Designing a minibinder for a DUF4440 domain-containing protein

The target was a DUF4440 domain-containing protein from Rhodobacterales.

Target sequence: MTDTKDCAALQAREHARCAALMAGDAEALDPMLADDLVHIHLNGMADGKASYLAGVRDAYRFRGLSRGDLTIRSYGDFAVMTGPLSQQLEVLSTGQVMDVRAMTTQTWLRQSGEWVLNTCHSTPLQS

Starting binder sequence: SYPDDEGVSPEERRIRRILRIILKKLIAIQKKLRKQVANGKSKEEELRIVNRMIKAILLYLLKIQ

Predicted starting complex, target first:
Amino acid sequence: MTDTKDCAALQAREHARCAALMAGDAEALDPMLADDLVHIHLNGMADGKASYLAGVRDAYRFRGLSRGDLTIRSYGDFAVMTGPLSQQLEVLSTGQVMDVRAMTTQTWLRQSGEWVLNTCHSTPLQS
Amino acid sequence: SYPDDEGVSPEERRIRRILRIILKKLIAIQKKLRKQVANGKSKEEELRIVNRMIKAILLYLLKIQ
């Protein structure tokens, strides 16, 4: 279950994904996402890849984004990642800034030698 | 032509509409409270409460990661 090279690659990919989110860089983010991505947000609503990228582009900016300890389990070309996510989010339509903490479960696929995010499901953590 | 179906029931859509109205009112109150605090008025607790209410509504309405 513990594959050191897969764990390192997935850690690096997730940190790169967070950096793209922090930069509001939907173009950098796009190749990190599976074409059939499903992103289930804190309120239970789901996005496909195009909708998710539109939100990154137009709906909000991250003023802070960090992960805690990530638990990674790999199974060949498939992996599961769990761990906390902390964000300081600016909602562009309202100008509101808020701190949000969540626990995520993410699935990853290795496609053409690269790990891409296949599913993300977030649940809120109380603060 | 764009889909306006976000997968929510008519009742849920009505609730969301009401919450957006409440949100606009809370943001207006927030702006007033911020100005009062900036001017030395003792309104920090009220501002904290309004901030939490705004956050709760936004977490319900929006696709947040």

All structures and outcomes given here are predictions from a structural model, plausible but never checked by experiment.

Trial 1 swapped a residue in the binder's second helix, Leu59Tyr, and predicted affinity fell sharply. The leucine had rested against Val100, on a strand of the target. Tyrosine gave up that contact and lay against the target's Leu42 and Met98 instead, while the binder's Lys55 lost its hydrogen bond to the backbone of target Asp99. The rigid ring probably could not use the space that leucine had filled. The starting design remained the incumbent, the best design so far.

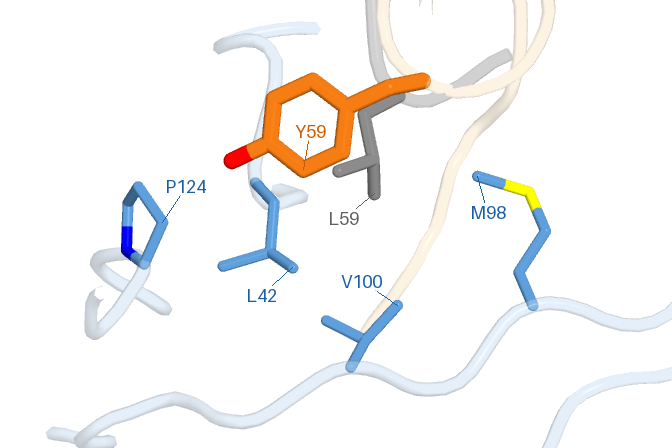
Leu59Tyr beside target Leu42, Met98 and Val100, with the old side chain in gray, the new one in orange and the target's residues in blue. These views use one predicted model apiece and draw its polar contacts as dashes; only those that persist from model to model count as bonds in the text.

Trial 2 made the swap Leu58Arg, and the variant was predicted to bind much worse. Leu58, also in the second helix, had lain against the target's Gln96 and Met98. The arginine variant could not be placed reliably on the target, so its contacts were unknown. A long, charged side chain was probably a poor substitute where leucine had offered a compact nonpolar surface to a methionine. The swap was dropped.

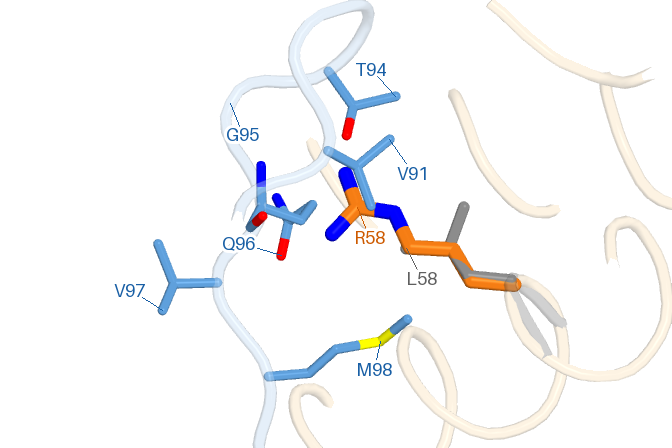
Leu58Arg, with the variant laid onto the earlier design's pose, near target Val91, Thr94, Gln96 and Met98.

Trial 3, Leu58Glu, brought a large fall in predicted affinity. Again no trustworthy binding arrangement emerged to replace the one in which leucine met the target's Gln96 and Met98. Since both signs of charge had fared badly, the likely problem was the loss of a nonpolar side chain, together with the cost of pulling a charged group out of water. The starting design stayed the incumbent.

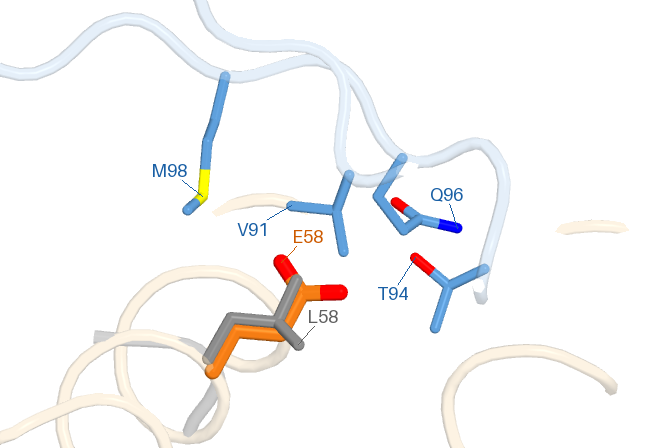
Leu58Glu, with the variant laid onto the earlier design's pose, near target Val91, Thr94, Gln96 and Met98.

In trial 4, the Leu62Phe variant was predicted to bind better. Position 62 lay in the binder's short tail, just beyond the second helix. Leucine had touched the target's Val91 and made a backbone hydrogen bond to target Asn43. Phenylalanine kept both and also reached target Thr94. Elsewhere, binder Ile27 lost contact with that threonine and binder Ile64 with target Leu42. The broader nonpolar ring seemed to cover the patch around Val91 and Thr94 well enough to outweigh those losses. This variant became the incumbent, and Phe62 was carried forward.

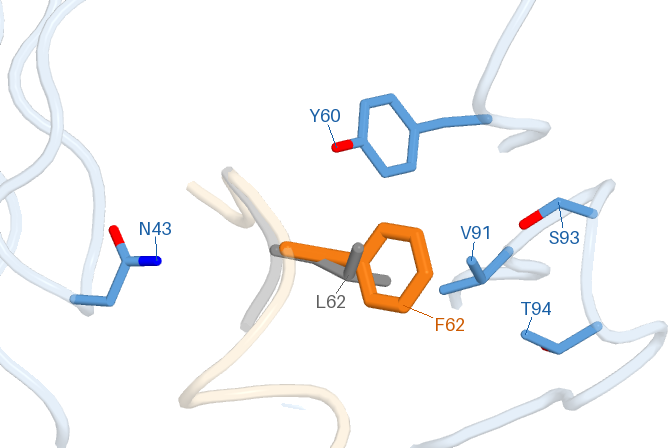
Leu62Phe among target Asn43, Tyr60, Val91, Ser93 and Thr94.

With Lys63Leu, in trial 5, predicted affinity dropped steeply. Lys63, in the binder's tail, had run along the target's His41 and Met45, formed a salt bridge with target Asp47, and made a backbone hydrogen bond to target Tyr60. The position of the leucine variant on the target was too uncertain for its contacts to be read. Leucine could mimic the nonpolar stem of lysine but not its charged tip, so the missing salt bridge was a plausible cause. The incumbent kept its lysine.

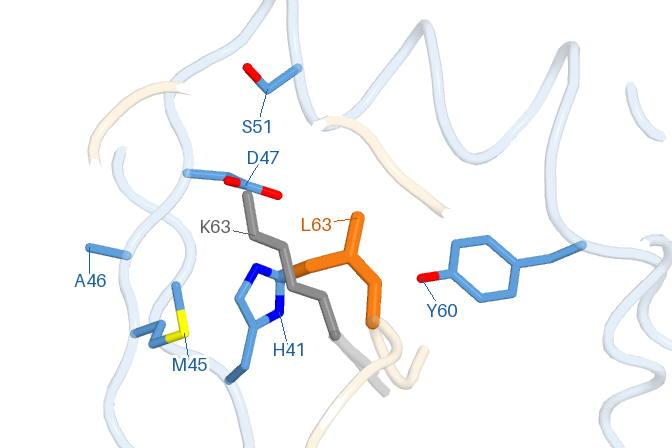
Lys63Leu near target His41, Met45, Asp47 and Tyr60.

Trial 6 introduced Lys24Pro into the binder's first helix, and predicted affinity rose. Neither lysine nor proline made lasting contact with the target. The differences appeared in the binder's tail, where Phe62 gained contact with target Tyr60, and Ile64 met both that tyrosine and target Leu42. Proline tends to bend or break a helix, so it may have altered how the binder sat, but the contacts did not show how the effect arose. The variant became the incumbent, carrying both Pro24 and Phe62 forward.

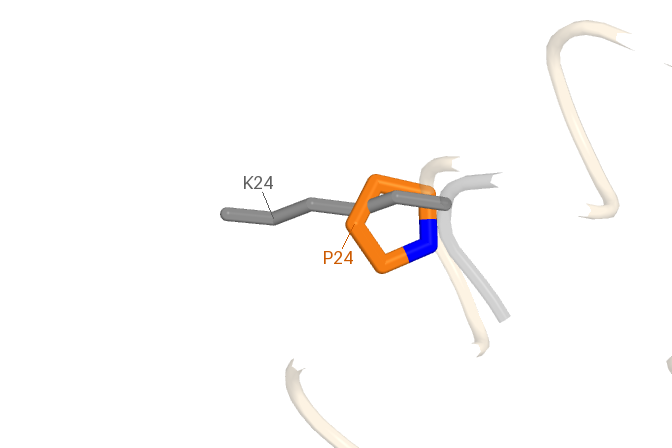
Lys24Pro, with no target residue close enough to be drawn.

Trial 7 tested Leu59Phe, which was predicted to bind worse than the incumbent. The ring left the target's Val100 for Leu42 and Asn43, adding a backbone hydrogen bond to the latter. Binder Leu58 gained contact with target Thr94, and the backbone hydrogen bond of binder Gln65 moved from target Gln87 to Ser122. Binder Ile64 parted from target Tyr60, and binder Lys55 lost its bond to the backbone of target Asp99. Both aromatic swaps at position 59 had thus cost the Val100 contact and the Asp99 bond, which suggested that the ring itself was a poor fit, with or without a hydroxyl. Leu59 was retained.

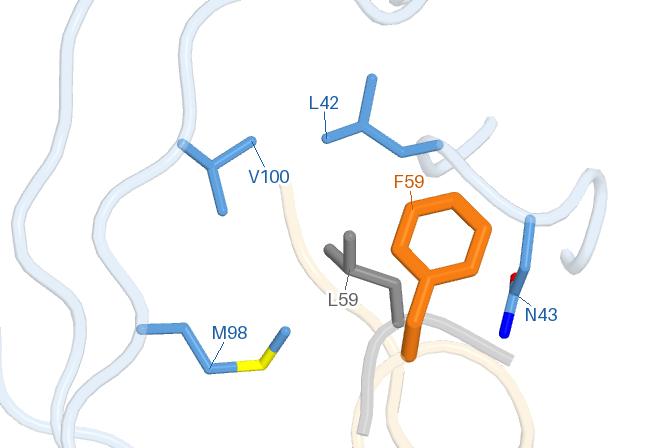
Leu59Phe beside target Leu42, Asn43, Met98 and Val100.

Predicted affinity fell in trial 8, with the swap Leu58Ile. Isoleucine preserved leucine's contacts with the target's Gln96 and Met98 and added one with Thr94, but the binder's Phe62 and Ile64 both drew away from target Tyr60. Isoleucine branches closer to the backbone and suits a helix less well, which may have shifted the tail. The penalty was smaller than for the charged residues, suggesting that this site needed leucine's shape as well as its nonpolar character. The swap was not kept.

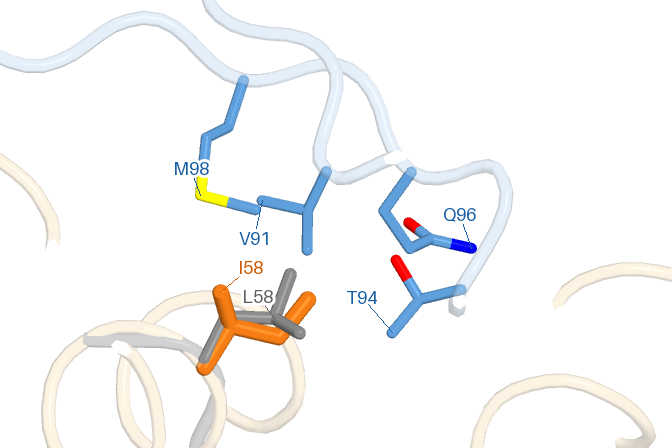
Leu58Ile near target Val91, Thr94, Gln96 and Met98.

Trial 9, Glu44Ala, left predicted affinity about the same. This position in the binder's second helix had no consistent contact with the target as either residue, so removing the charge probably took nothing useful from the interface. Binder Ile64 lost touch with target Tyr60 at no evident cost, a sign that this contact alone was a weak guide to the outcome. The incumbent was unchanged.

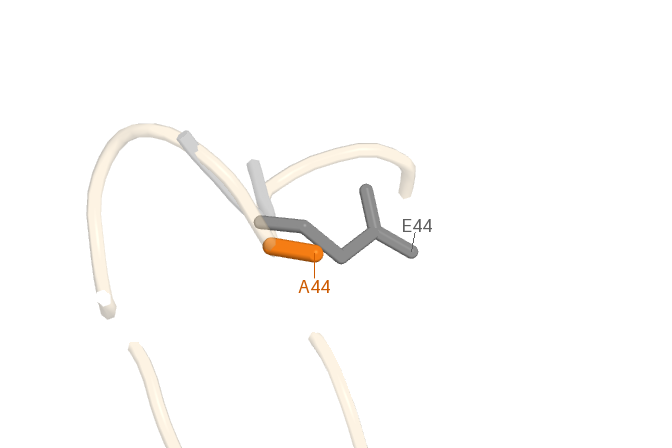
Glu44Ala, with no target residue near enough to appear.

In trial 10, Leu59Met was predicted to bind about as well as the incumbent. Methionine held on to leucine's contact with target Val100 and also reached target Met98, while binder Ile64 again lost target Tyr60. Unlike the aromatic swaps, it spared the bond between binder Lys55 and target Asp99. A flexible nonpolar chain could apparently fit where a ring could not, though the added contact brought no clear gain. Leu59 stayed in the incumbent.

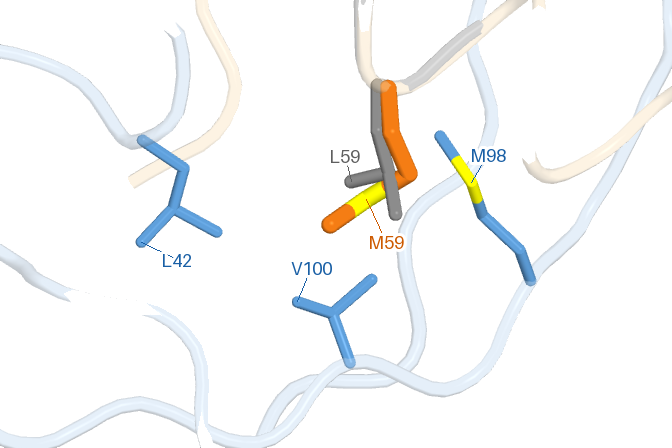
Leu59Met beside target Leu42, Met98 and Val100.

Trial 11 made the swap Lys63Thr, and predicted affinity fell a long way. Threonine still touched the target's His41 and kept the backbone hydrogen bond to target Tyr60, even adding a side-chain bond to that tyrosine, and binder Ile64 gained a backbone bond to His41. However, the contact with target Met45 and the salt bridge to target Asp47 were gone. Binder Leu59 also left target Val100, and binder Phe62 left target Tyr60. New hydrogen bonds apparently could not make up for lysine's reach and charge, and the swap was discarded.

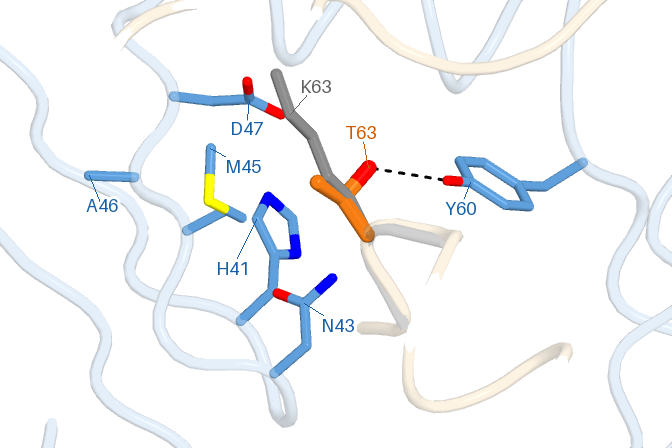
Lys63Thr near target His41, Asn43, Met45, Asp47 and Tyr60.

Asn51Thr, in trial 12, made no appreciable difference to predicted affinity. Neither side chain at this position in the binder's second helix engaged the target consistently, which probably explained the tolerance. The only contact to go was, once more, the one between binder Ile64 and target Tyr60. The incumbent kept Asn51.

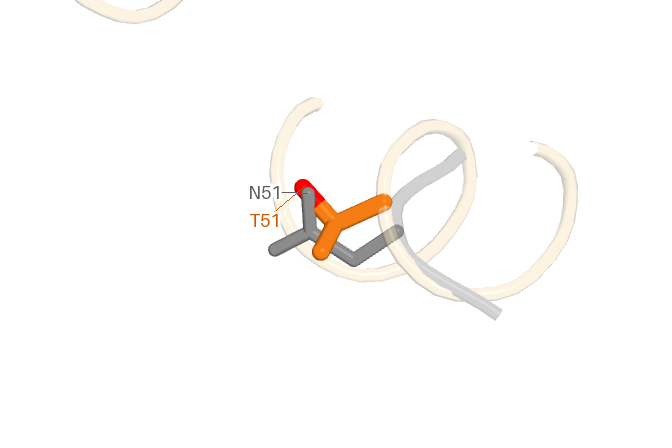
Asn51Thr, with no target residue within drawing distance.

The Lys63Pro variant of trial 13 was predicted to bind worse. Proline touched the target's His41, Met45 and Tyr60, and its backbone hydrogen bond went to His41 instead of Tyr60. It could not form lysine's salt bridge with target Asp47. The loss was milder than with leucine or threonine, perhaps because proline stiffened the tail while keeping nonpolar contact and leaving the rest of the interface intact. Lys63 was kept.

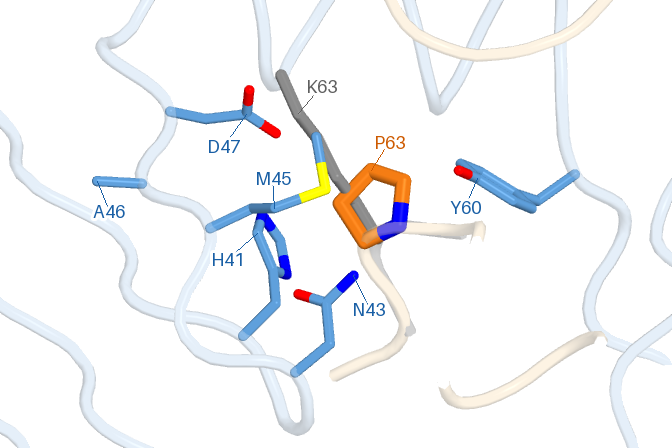
Lys63Pro near target His41, Asn43, Met45, Asp47 and Tyr60.

In trial 14, Leu61Phe lowered predicted affinity substantially. Leu61, at the end of the binder's second helix, only grazed the target's Asn43 and Met45, and phenylalanine did the same. The binder's Phe62 and Ile64 both lost target Tyr60, but these changes hardly explained so large a fall. The bulkier ring may have disturbed the binder's own packing where the helix led into the tail. The incumbent stood.

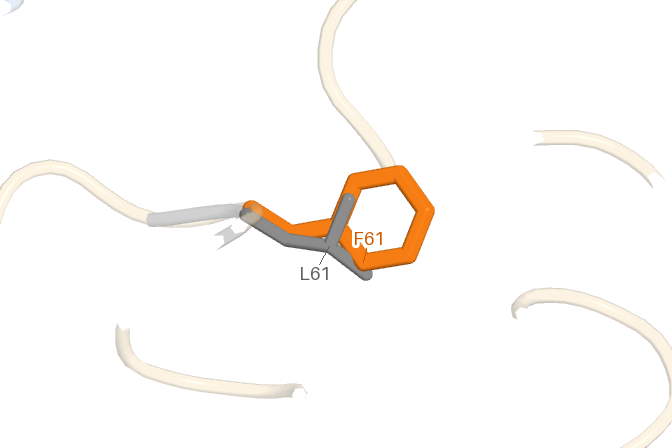
Leu61Phe, with no target residue close enough to be shown.

Trial 15 tried Lys63Phe, and the variant was predicted to bind far worse. Phenylalanine lay against the same target residues as lysine had, His41, Met45 and Asp47, but made neither the salt bridge nor the backbone hydrogen bond to target Tyr60. The binder's Phe62 and Ile64 lost contact with that tyrosine too. Filling the space was evidently not enough, probably because the ring covered the aspartate without offering its charge a partner. The swap was set aside.

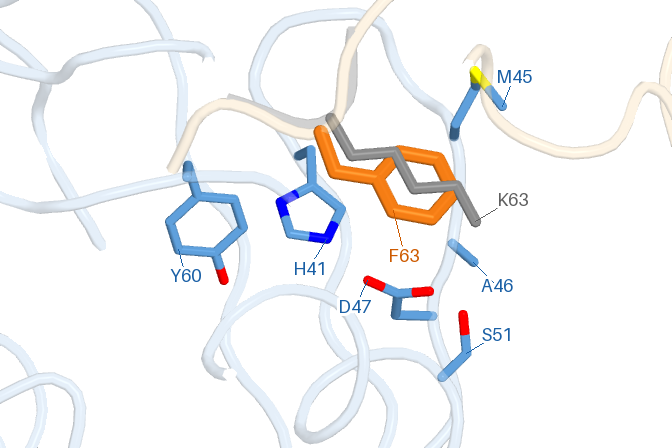
Lys63Phe near target His41, Met45, Asp47 and Tyr60.

Predicted affinity went down with Phe62Tyr in trial 16. Tyrosine kept the backbone hydrogen bond to target Asn43 and the contacts with target Val91 and Thr94. Its hydroxyl made a new hydrogen bond to target Ser93, but the ring no longer touched target Tyr60. That bond may only have replaced bonds to water, while drawing the ring from a better seat. Taken with the result for leucine, this suggested that the site suited a large, wholly nonpolar side chain. Phe62 remained.

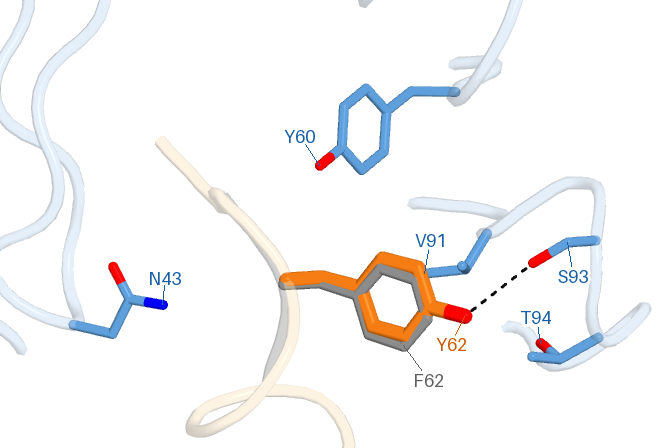
Phe62Tyr among target Asn43, Tyr60, Val91, Ser93 and Thr94.

Trial 17, Lys63Ser, produced a large drop in predicted affinity. Serine retained the contact with target His41 and the backbone hydrogen bond to target Tyr60, but no longer reached the target's Met45 or Asp47. Binder Leu59 lost target Val100, and binder Ile64 lost target Tyr60. Every replacement for Lys63 had lacked a positive charge and every one had done worse, which pointed to the salt bridge as a likely requirement. The incumbent was unchanged.

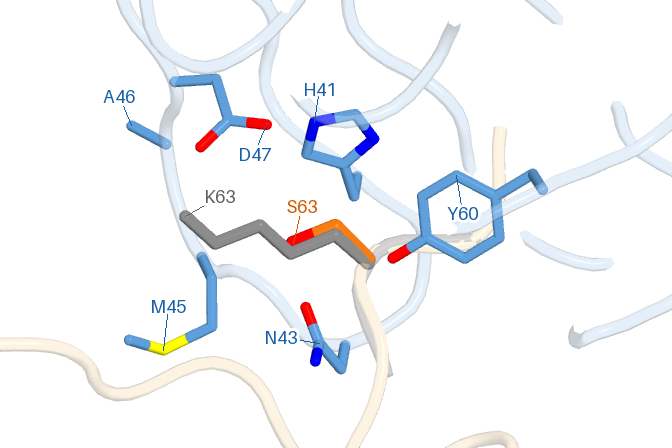
Lys63Ser near target His41, Asn43, Met45, Asp47 and Tyr60.

The best design overall was the one from trial 6, carrying Lys24Pro/Leu62Phe. It was predicted to bind better than the starting design, and its interface was modelled with confidence.

Final binder sequence: SYPDDEGVSPEERRIRRILRIILPKLIAIQKKLRKQVANGKSKEEELRIVNRMIKAILLYLFKIQ

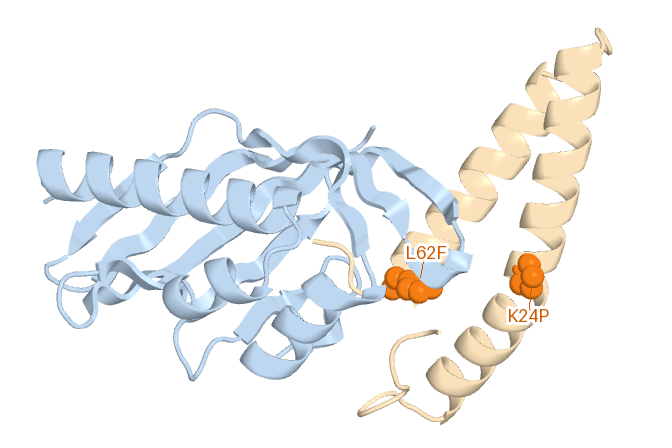
The whole final complex, with the target in pale blue, the binder in pale orange and the side chains that differ from the start as orange spheres.

The predictions favored an interface carried by the end of the binder's second helix and its tail. Position 58 did best as leucine, against the target's Gln96 and Met98. Position 59 suited leucine or methionine, reaching target Val100. Position 62 favored phenylalanine, against the target's Tyr60, Val91 and Thr94. Position 63 favored lysine, with its stem along the target's His41 and Met45 and its charge at Asp47. Leucine was preferred to phenylalanine at 61, and proline to lysine at 24, both for unclear reasons, while positions 44 and 51 tolerated the swaps tried.

Other binder residues supported the modelled interface but were never varied. Ile64 paired its backbone with target Leu42 and sat among nonpolar target residues including Leu89, Met98 and Val100. Gln65 hydrogen-bonded to the target's His39, Tyr52 and Gln87, Lys55 to its Asp99 and Ser127, and Gln30 to its Gln96.

The predictions argued against charge or isoleucine at binder position 58, aromatic rings at 59, a hydroxyl on the ring at 62, and uncharged residues at 63. They favored keeping the nonpolar fit and the salt bridge over trading either for extra hydrogen bonds.